The starting design is a 79-residue minibinder of three helices, which lays its first helix along an actinomycete mycothiol acetyltransferase, with the other two adding contacts on the flanks. All structures and outcomes here are model predictions, and none comes from an experiment.

Target: MVKEDRRRQVVIRRADHPGDLGWVVMAHGELYARQFGFTSDFEAIVAKIVADYAAKGSSATEAAWIAEADGERAGCVFLVAADQPGVAKLRVLLVTPAARGLGLGTRLVERSLAFAREAGYRRVTLWTTDQQVSARRIYEHFGFTLTDEAPHHGFGQDLVSETWDLDLGDIAG

Starting design: GETMTEAEFNEGFDRFYAAFNLMFELLDAPEEATERQVRSARRQLRALARFFRVNGMEDAYRRVEAMIDDLQANVRRRQ

The two are predicted to dock like this:
């Protein structure tokens, strides 16, 4: 049940306004400091990710979005090119705690998938953990399916993560 | 010494990002955490701790170790 002021104004837009990318960094830094006591180390990692995205300068094949609730920035997602040709990767999906229950995560994913179709990608991939129920519901809603469950490793570690894929089929139609 | 390519770094970050999201869920409602969720979170956090240690990020390493300890204590307590 959504507990809400009946008509919250929700907007999903490209992250192309001054301050949008800085907000992404700040929102992650503040959330992780508040919830886990992380210092600036995590924020610096996010800043690097965002800066690398911005430095590529390509808007035809990569994009990011901001969700706003009542004119305030409240969420983000990135869609970037994966290593495989024709494949995009969805990453850095965040909705702030204050904006939970407004469907922003679903709307952000929807917009990123629309962009992926327009850009000509044939597939969107993402990584998640097998136990995160809330994000999993969003991905299942859009038709993502589990395609790999590797016990290992981008870093020589025994990390277990799930690869979820969505075939777009944009050429066929 | 970090010898990772940019692609390896981004892949690892995205995988660890998912682990943090699981941790958020478990800490919001620790009494509802299943043993399977706890095992998954511990596994992911230990891999993250090793990543931070290998890359010389000592403060981040110690914070993740503390998160593992807090998670175990909260779930075990169960009040």
């Amino acid at each position: 049940m959504v507990k809400e002021d009946r008509r919250r104004q929700v907007v999903i837009r490209r992250a192309d306004h001054p301050g949008d990318l800085g907000w992404v960094v700040m929102a992650h830094g503040e959330l992780y400091a508040r919830q886990f006591g992380f210092t600036s180390d995590f924020e610096a990692i996010v800043a690097k990710i965002v800066a690398d995205y911005a430095a590529k300068g390509s808007s035809a094949t990569e994009a990011a979005w901001i969700a706003e609730a009542d004119g305030e920035r409240a969420g983000c997602v990135f869609l970037v090119a994966a290593d495989q040709p024709g494949v995009a990767k969805l990453r850095v999906l965040l909705v702030t705690p204050a904006a939970r229950g407004l469907g922003l995560g679903t709307r952000l994913v929807e917009r990123s998938l629309a962009f992926a179709r327009e850009a000509g990608y044939r597939r969107v991939t993402l990584w998640t953990t097998d136990q995160q129920v809330s994000a999993r519901r969003i991905y299942e809603h859009f038709g993502f399916t589990l395609t790999d469950e590797a016990p290992h490793h981008g870093f020589g570690q025994d990390l277990v993560s799930e690869t979820w894929d969505l075939d777009l089929g944009d050429i066929a139609g | 010494g970090e010898t990772m390519t940019e692609a390896e770094f981004n892949e690892g970050f995205d995988r660890f990002y998912a682990a943090f999201n699981l941790m958020f869920e478990l800490l919001d409602a620790p009494e509802e955490a299943t043993e399977r969720q706890v095992r998954s979170a511990r596994r992911q956090l230990r891999a993250l701790a090793r990543f931070f240690r290998v890359n010389g990020m000592e403060d981040a390493y110690r914070r993740v170790e503390a998160m593992i300890d807090d998670l175990q204590a909260n779930v075990r307590r169960r009040q």

Each candidate is compared with the parent, the best design so far.

The first candidate puts aspartate in place of Glu11 and serine in place of Gln37. In helix 1, Glu11 rests on the target's Trp127; in helix 2, Gln37 hydrogen-bonds to the backbone of target Gln131. The pair is predicted to be neutral and is dropped. Its placement is too uncertain to interpret.

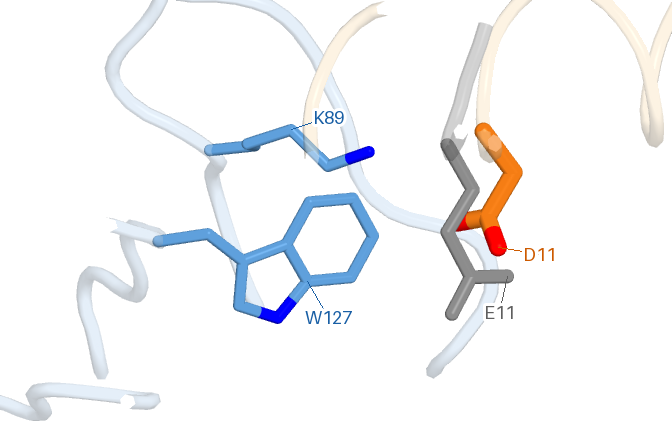
Aspartate in place of Glu11 near target Lys89 and Trp127, with the old side chain gray, the new one orange and target residues blue. In every panel, a dashed line is a polar contact in that particular model; the text goes by what most predictions agree on, which may be fewer bonds.

Next comes aspartate in place of Glu8, which only grazes the target's Phe155. Computed binding is essentially unchanged, and the parent stays. Again the complex is poorly defined, though the old residue had little to lose.

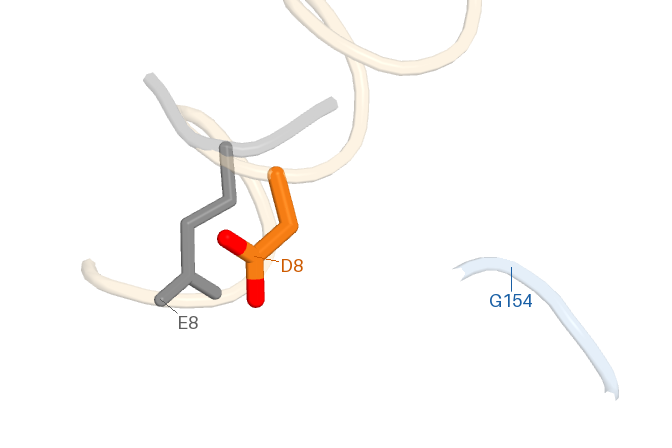
Aspartate in place of Glu8, near target Gly154.

Glycine in place of Asn21 comes with serine in place of Ala60. Asn21 lies against target Gln132, while Ala60, in helix 3, brushes target Phe38 and Asp41. Computed binding goes up, and both substitutions are carried forward. Gly21 hardly reaches Gln132, but Ser60 settles against Phe38 and hydrogen-bonds to Asp41. A small hydroxyl plausibly suits that acidic neighbour, although neither substitution can be credited alone.

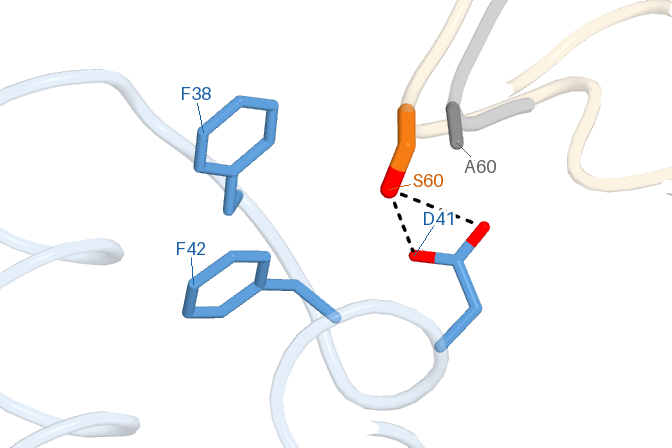
Serine in place of Ala60, with target Phe38, Asp41 and Phe42.

Methionine in place of Phe20 changes a residue nestled among the target's Tyr32, Phe36, Phe38 and Phe42. This is predicted to be neutral, so phenylalanine stays. Methionine keeps those partners except Phe42, which the binder's Phe16 picks up. The aromatic patch seems to accept a flexible hydrophobic chain as well as a ring.

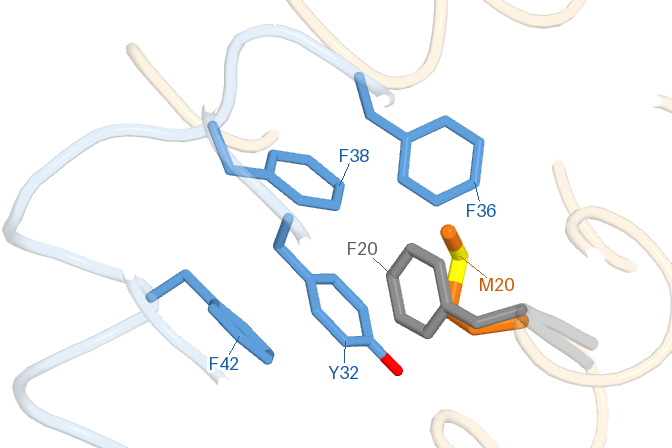
Methionine in place of Phe20, with target Tyr32, Phe36, Phe38 and Phe42.

One turn along, histidine goes in place of Phe24, whose ring meets target Leu31, Tyr32, Gln35 and Phe36. Computed binding goes down. Histidine hydrogen-bonds to target Gln35 and Arg100 but leaves the hydrophobic residues, and the polar gains probably cannot repay that lost burial.

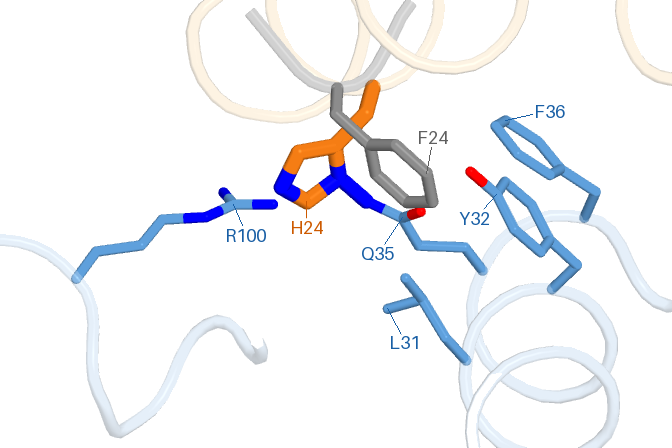
Histidine in place of Phe24, with target Leu31, Tyr32, Gln35, Phe36 and Arg100.

Leucine in place of Ala18 enlarges a side chain facing the target's Thr128 and Thr129. The substitution is predicted to be deleterious. Leucine reaches target Trp127, but the binder's Arg15 loses its hydrogen bond to target Ser161, and its Leu22 leaves Thr129. The extra bulk may be displacing its neighbours.

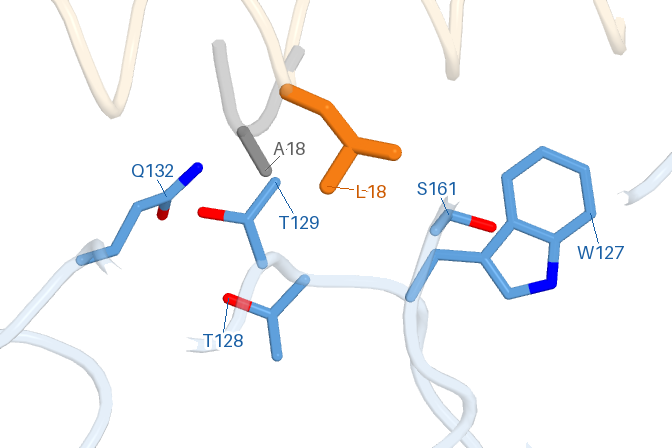
Leucine in place of Ala18, with target Trp127, Thr128, Thr129 and Gln132.

Isoleucine in place of the same Ala18 is paired with arginine in place of Glu11, which leans on target Trp127. Computed binding drops. Arg11 finds no lasting partner, while Ile18 touches Trp127 and both threonines, and the binder's Leu22 again leaves Thr129. That fits crowding at position 18, though the arginine may share responsibility.

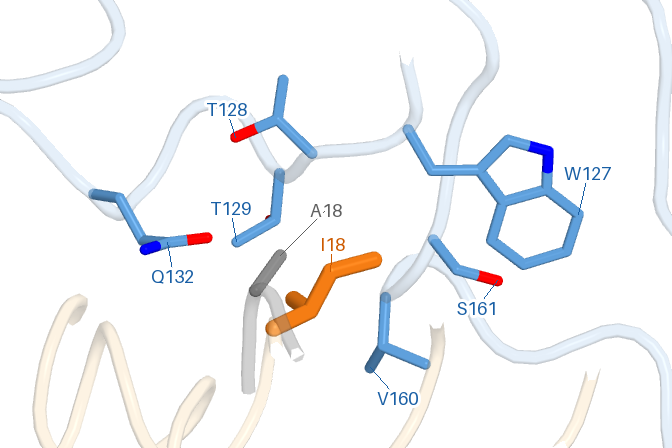
Isoleucine in place of Ala18, with target Trp127, Thr128 and Thr129.

In helix 3, glutamine goes in place of Met67, which lies against target Phe36 and Phe38. Computed binding goes up sharply, and this becomes the parent. Glutamine keeps the Phe36 contact and hydrogen-bonds to the backbone of target Gln35, while in helix 1 Asn10 gains a hydrogen bond to target Arg91. The edge of the aromatic patch seems to suit a side chain that both covers a ring and satisfies backbone.

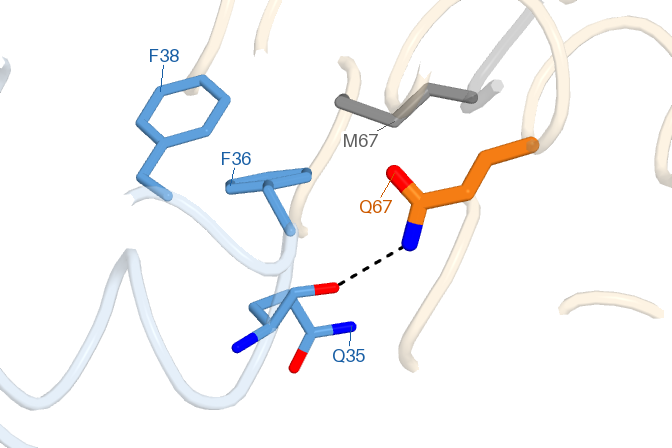
Glutamine in place of Met67, with target Gln35, Phe36 and Phe38.

Methionine in place of Arg15 accompanies glutamate in place of Phe16. Arg15 lies along target Trp127, and Phe16 sits among target Tyr32, Phe38 and Phe42. The pair is predicted to be strongly deleterious. The binder shifts, with Met15 touching target Trp127, Leu159 and Ser161, and Glu16 only skimming target Phe155. A carboxylate's poor fit among aromatics is the likelier cause, but it is not tested alone.

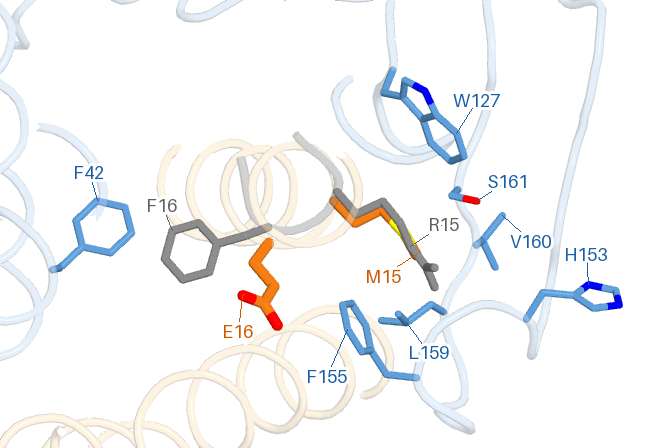
Methionine in place of Arg15 and glutamate in place of Phe16, with target Phe42, Trp127, Phe155, Leu159 and Ser161.

Glutamine in place of Asp14 alters a residue that touches target Trp127 and forms salt bridges with target Lys89 and Arg91. Computed binding goes down steeply, and the binder has no dependable placement. A neutral amide cannot balance those positive charges, which suggests the salt bridges anchor the helix.

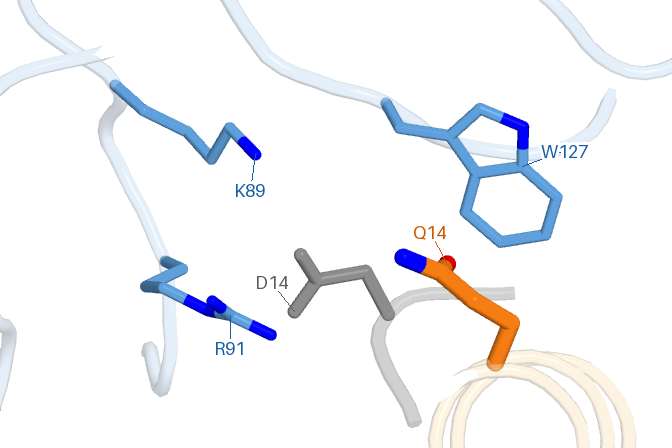
Glutamine in place of Asp14, with target Lys89, Arg91 and Trp127.

Early in helix 1, aspartate goes in place of Phe9, which covers Ile45, Lys48 and Ile49 on a target helix. The prediction is strongly deleterious. Aspartate forms a salt bridge with Lys48 but abandons the isoleucines, and an exposed ion pair is probably poor compensation for hydrophobic cover.

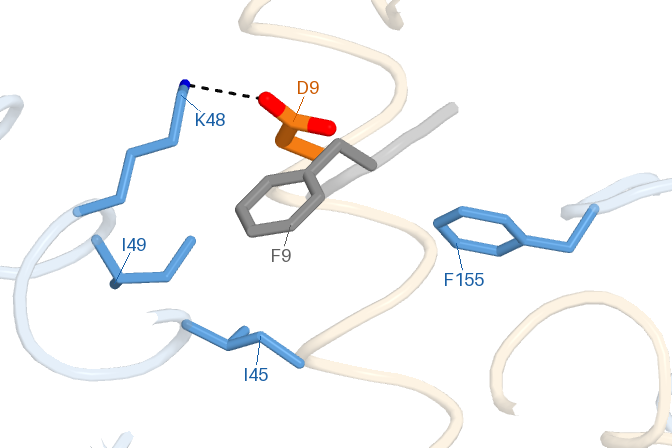
Aspartate in place of Phe9, with target Ile45, Lys48 and Ile49.

Arginine in place of Leu22 changes a side chain resting against target Gln131. Computed binding goes down. Arginine still touches Gln131, but the binder's Arg36 and Gln37 lose their contacts with it. Leucine may help hold the first two helices together around this loop.

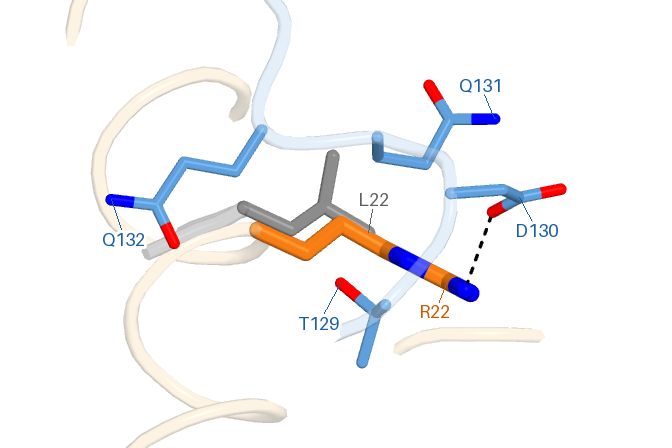
Arginine in place of Leu22, with target Thr129, Gln131 and Gln132.

In helix 2, methionine goes in place of Gln44, which hydrogen-bonds to target Thr129 and touches target Val160. This is predicted to be highly deleterious. Methionine meets Thr129 without the hydrogen bond, and the binder's Phe16 swings from target Tyr32 and Phe38 toward Phe155 and Leu159. The amide may help keep the helices in register.

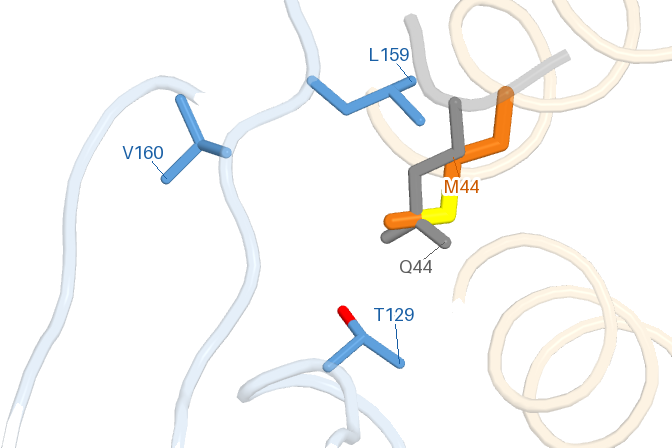
Methionine in place of Gln44, with target Thr129, Leu159 and Val160.

Histidine in place of Glu25 changes a residue that hydrogen-bonds to both the backbone and the side chain of target Ser134. Computed binding falls. Histidine makes no persistent contact, probably because it cannot copy the way a carboxylate caps the start of this target helix.

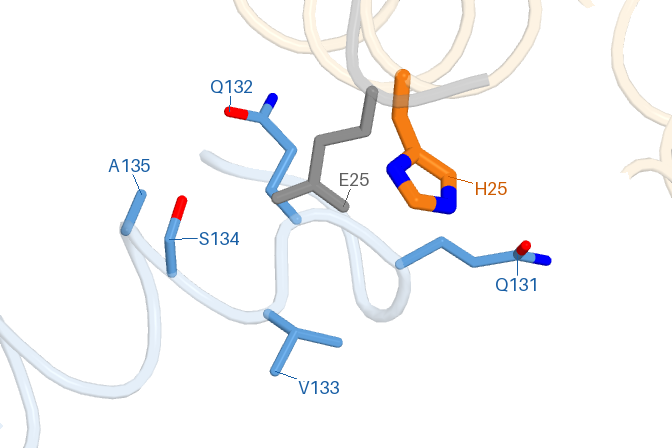
Histidine in place of Glu25, with target Gln132, Val133 and Ser134.

Glutamate in place of Asp14 comes with asparagine in place of Gln44, lengthening the partner of target Lys89 and Arg91 and shortening that of target Thr129. Together they are predicted to be strongly deleterious, and the binder's placement becomes unreliable. Both preserve their functional groups, so reach may matter, though at which position is unresolved.

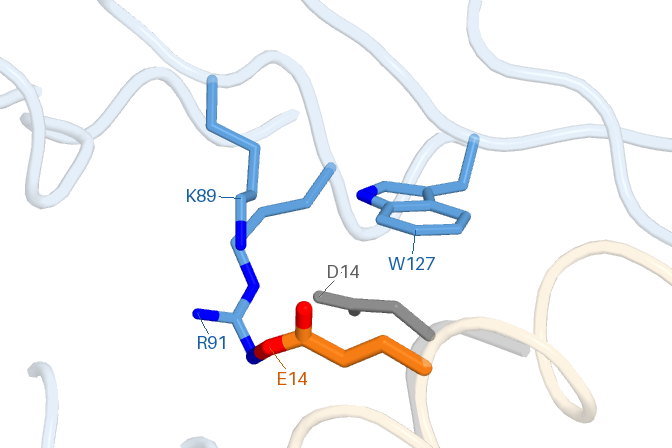
Glutamate in place of Asp14, with target Lys89, Arg91 and Trp127.

Glutamine in place of Leu22 revisits the contact with target Gln131. The substitution is predicted to be deleterious. Despite a new hydrogen bond to target Thr129, the binder's Arg36 and Gln37 again let go of Gln131. Both polar replacements thus point toward a preference for a hydrophobic residue here.

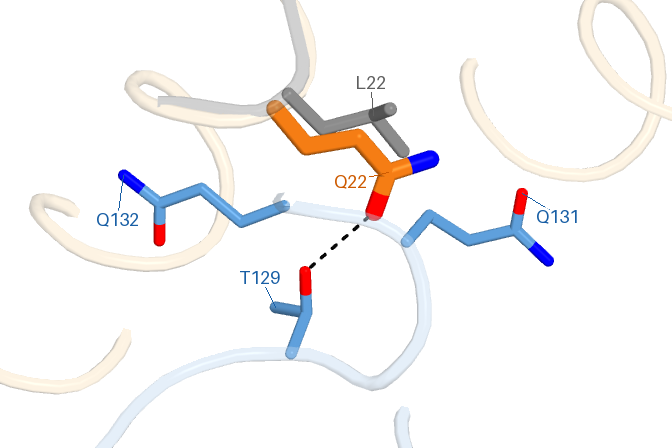
Glutamine in place of Leu22, with target Thr129, Gln131 and Gln132.

Methionine in place of Phe20 returns, now on the parent carrying Gln67, where the ring touches target Tyr32, Phe36 and Phe38. Computed binding goes up, and the substitution is kept. Methionine has the same partners, and the binder's Leu22 gains target Gln132. These contacts do not clearly explain the gain, but the earlier neutral result suggests it depends on the surrounding residues.

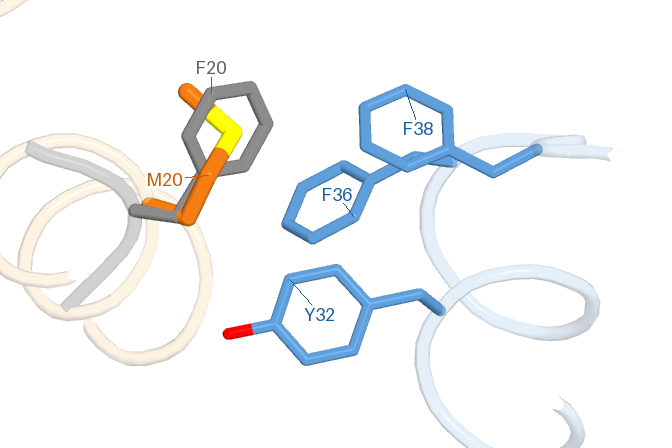
Methionine in place of Phe20, with target Tyr32, Phe36 and Phe38.

This candidate is the best overall, carrying Met20, Gly21, Ser60 and Gln67. Its modelled interface is well defined, and its computed binding is far above that of the starting design.

Final design: GETMTEAEFNEGFDRFYAAMGLMFELLDAPEEATERQVRSARRQLRALARFFRVNGMEDSYRRVEAQIDDLQANVRRRQ

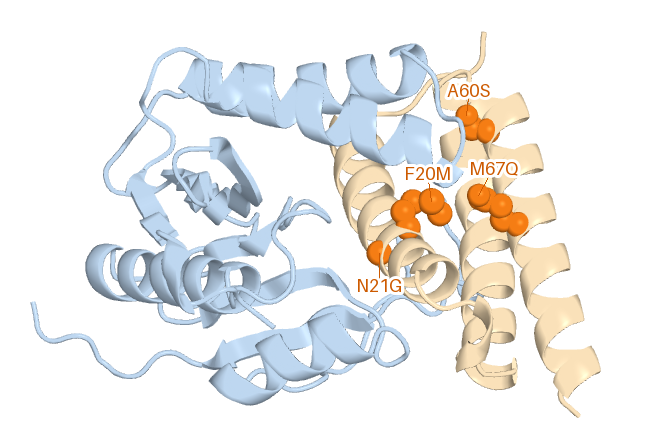
The final complex, with the target pale blue, the binder pale orange and side chains that differ from the start as orange spheres.

Against this target, the predictions favor a helix that covers the hydrophobic patches and is pinned by well-placed acids. Binder Phe9 covers target Ile45 and Ile49, while Phe16, Met20 and Phe24 fill the aromatic patch around target Tyr32, Phe36 and Phe38. Binder Asp14 pairs with target Lys89 and Arg91, and Glu25 caps the helix at target Ser134.

Around that core, they favor a small residue at binder position 18, leucine at 22, and glutamine at both 44 and 67, the latter reaching the backbone of target Gln35. Gly21 and Ser60 are supported only as a pair. They disfavor adding bulk at 18, removing either anchoring acid, or giving up hydrophobic burial at 9 or 24, even for a new salt bridge or hydrogen bond.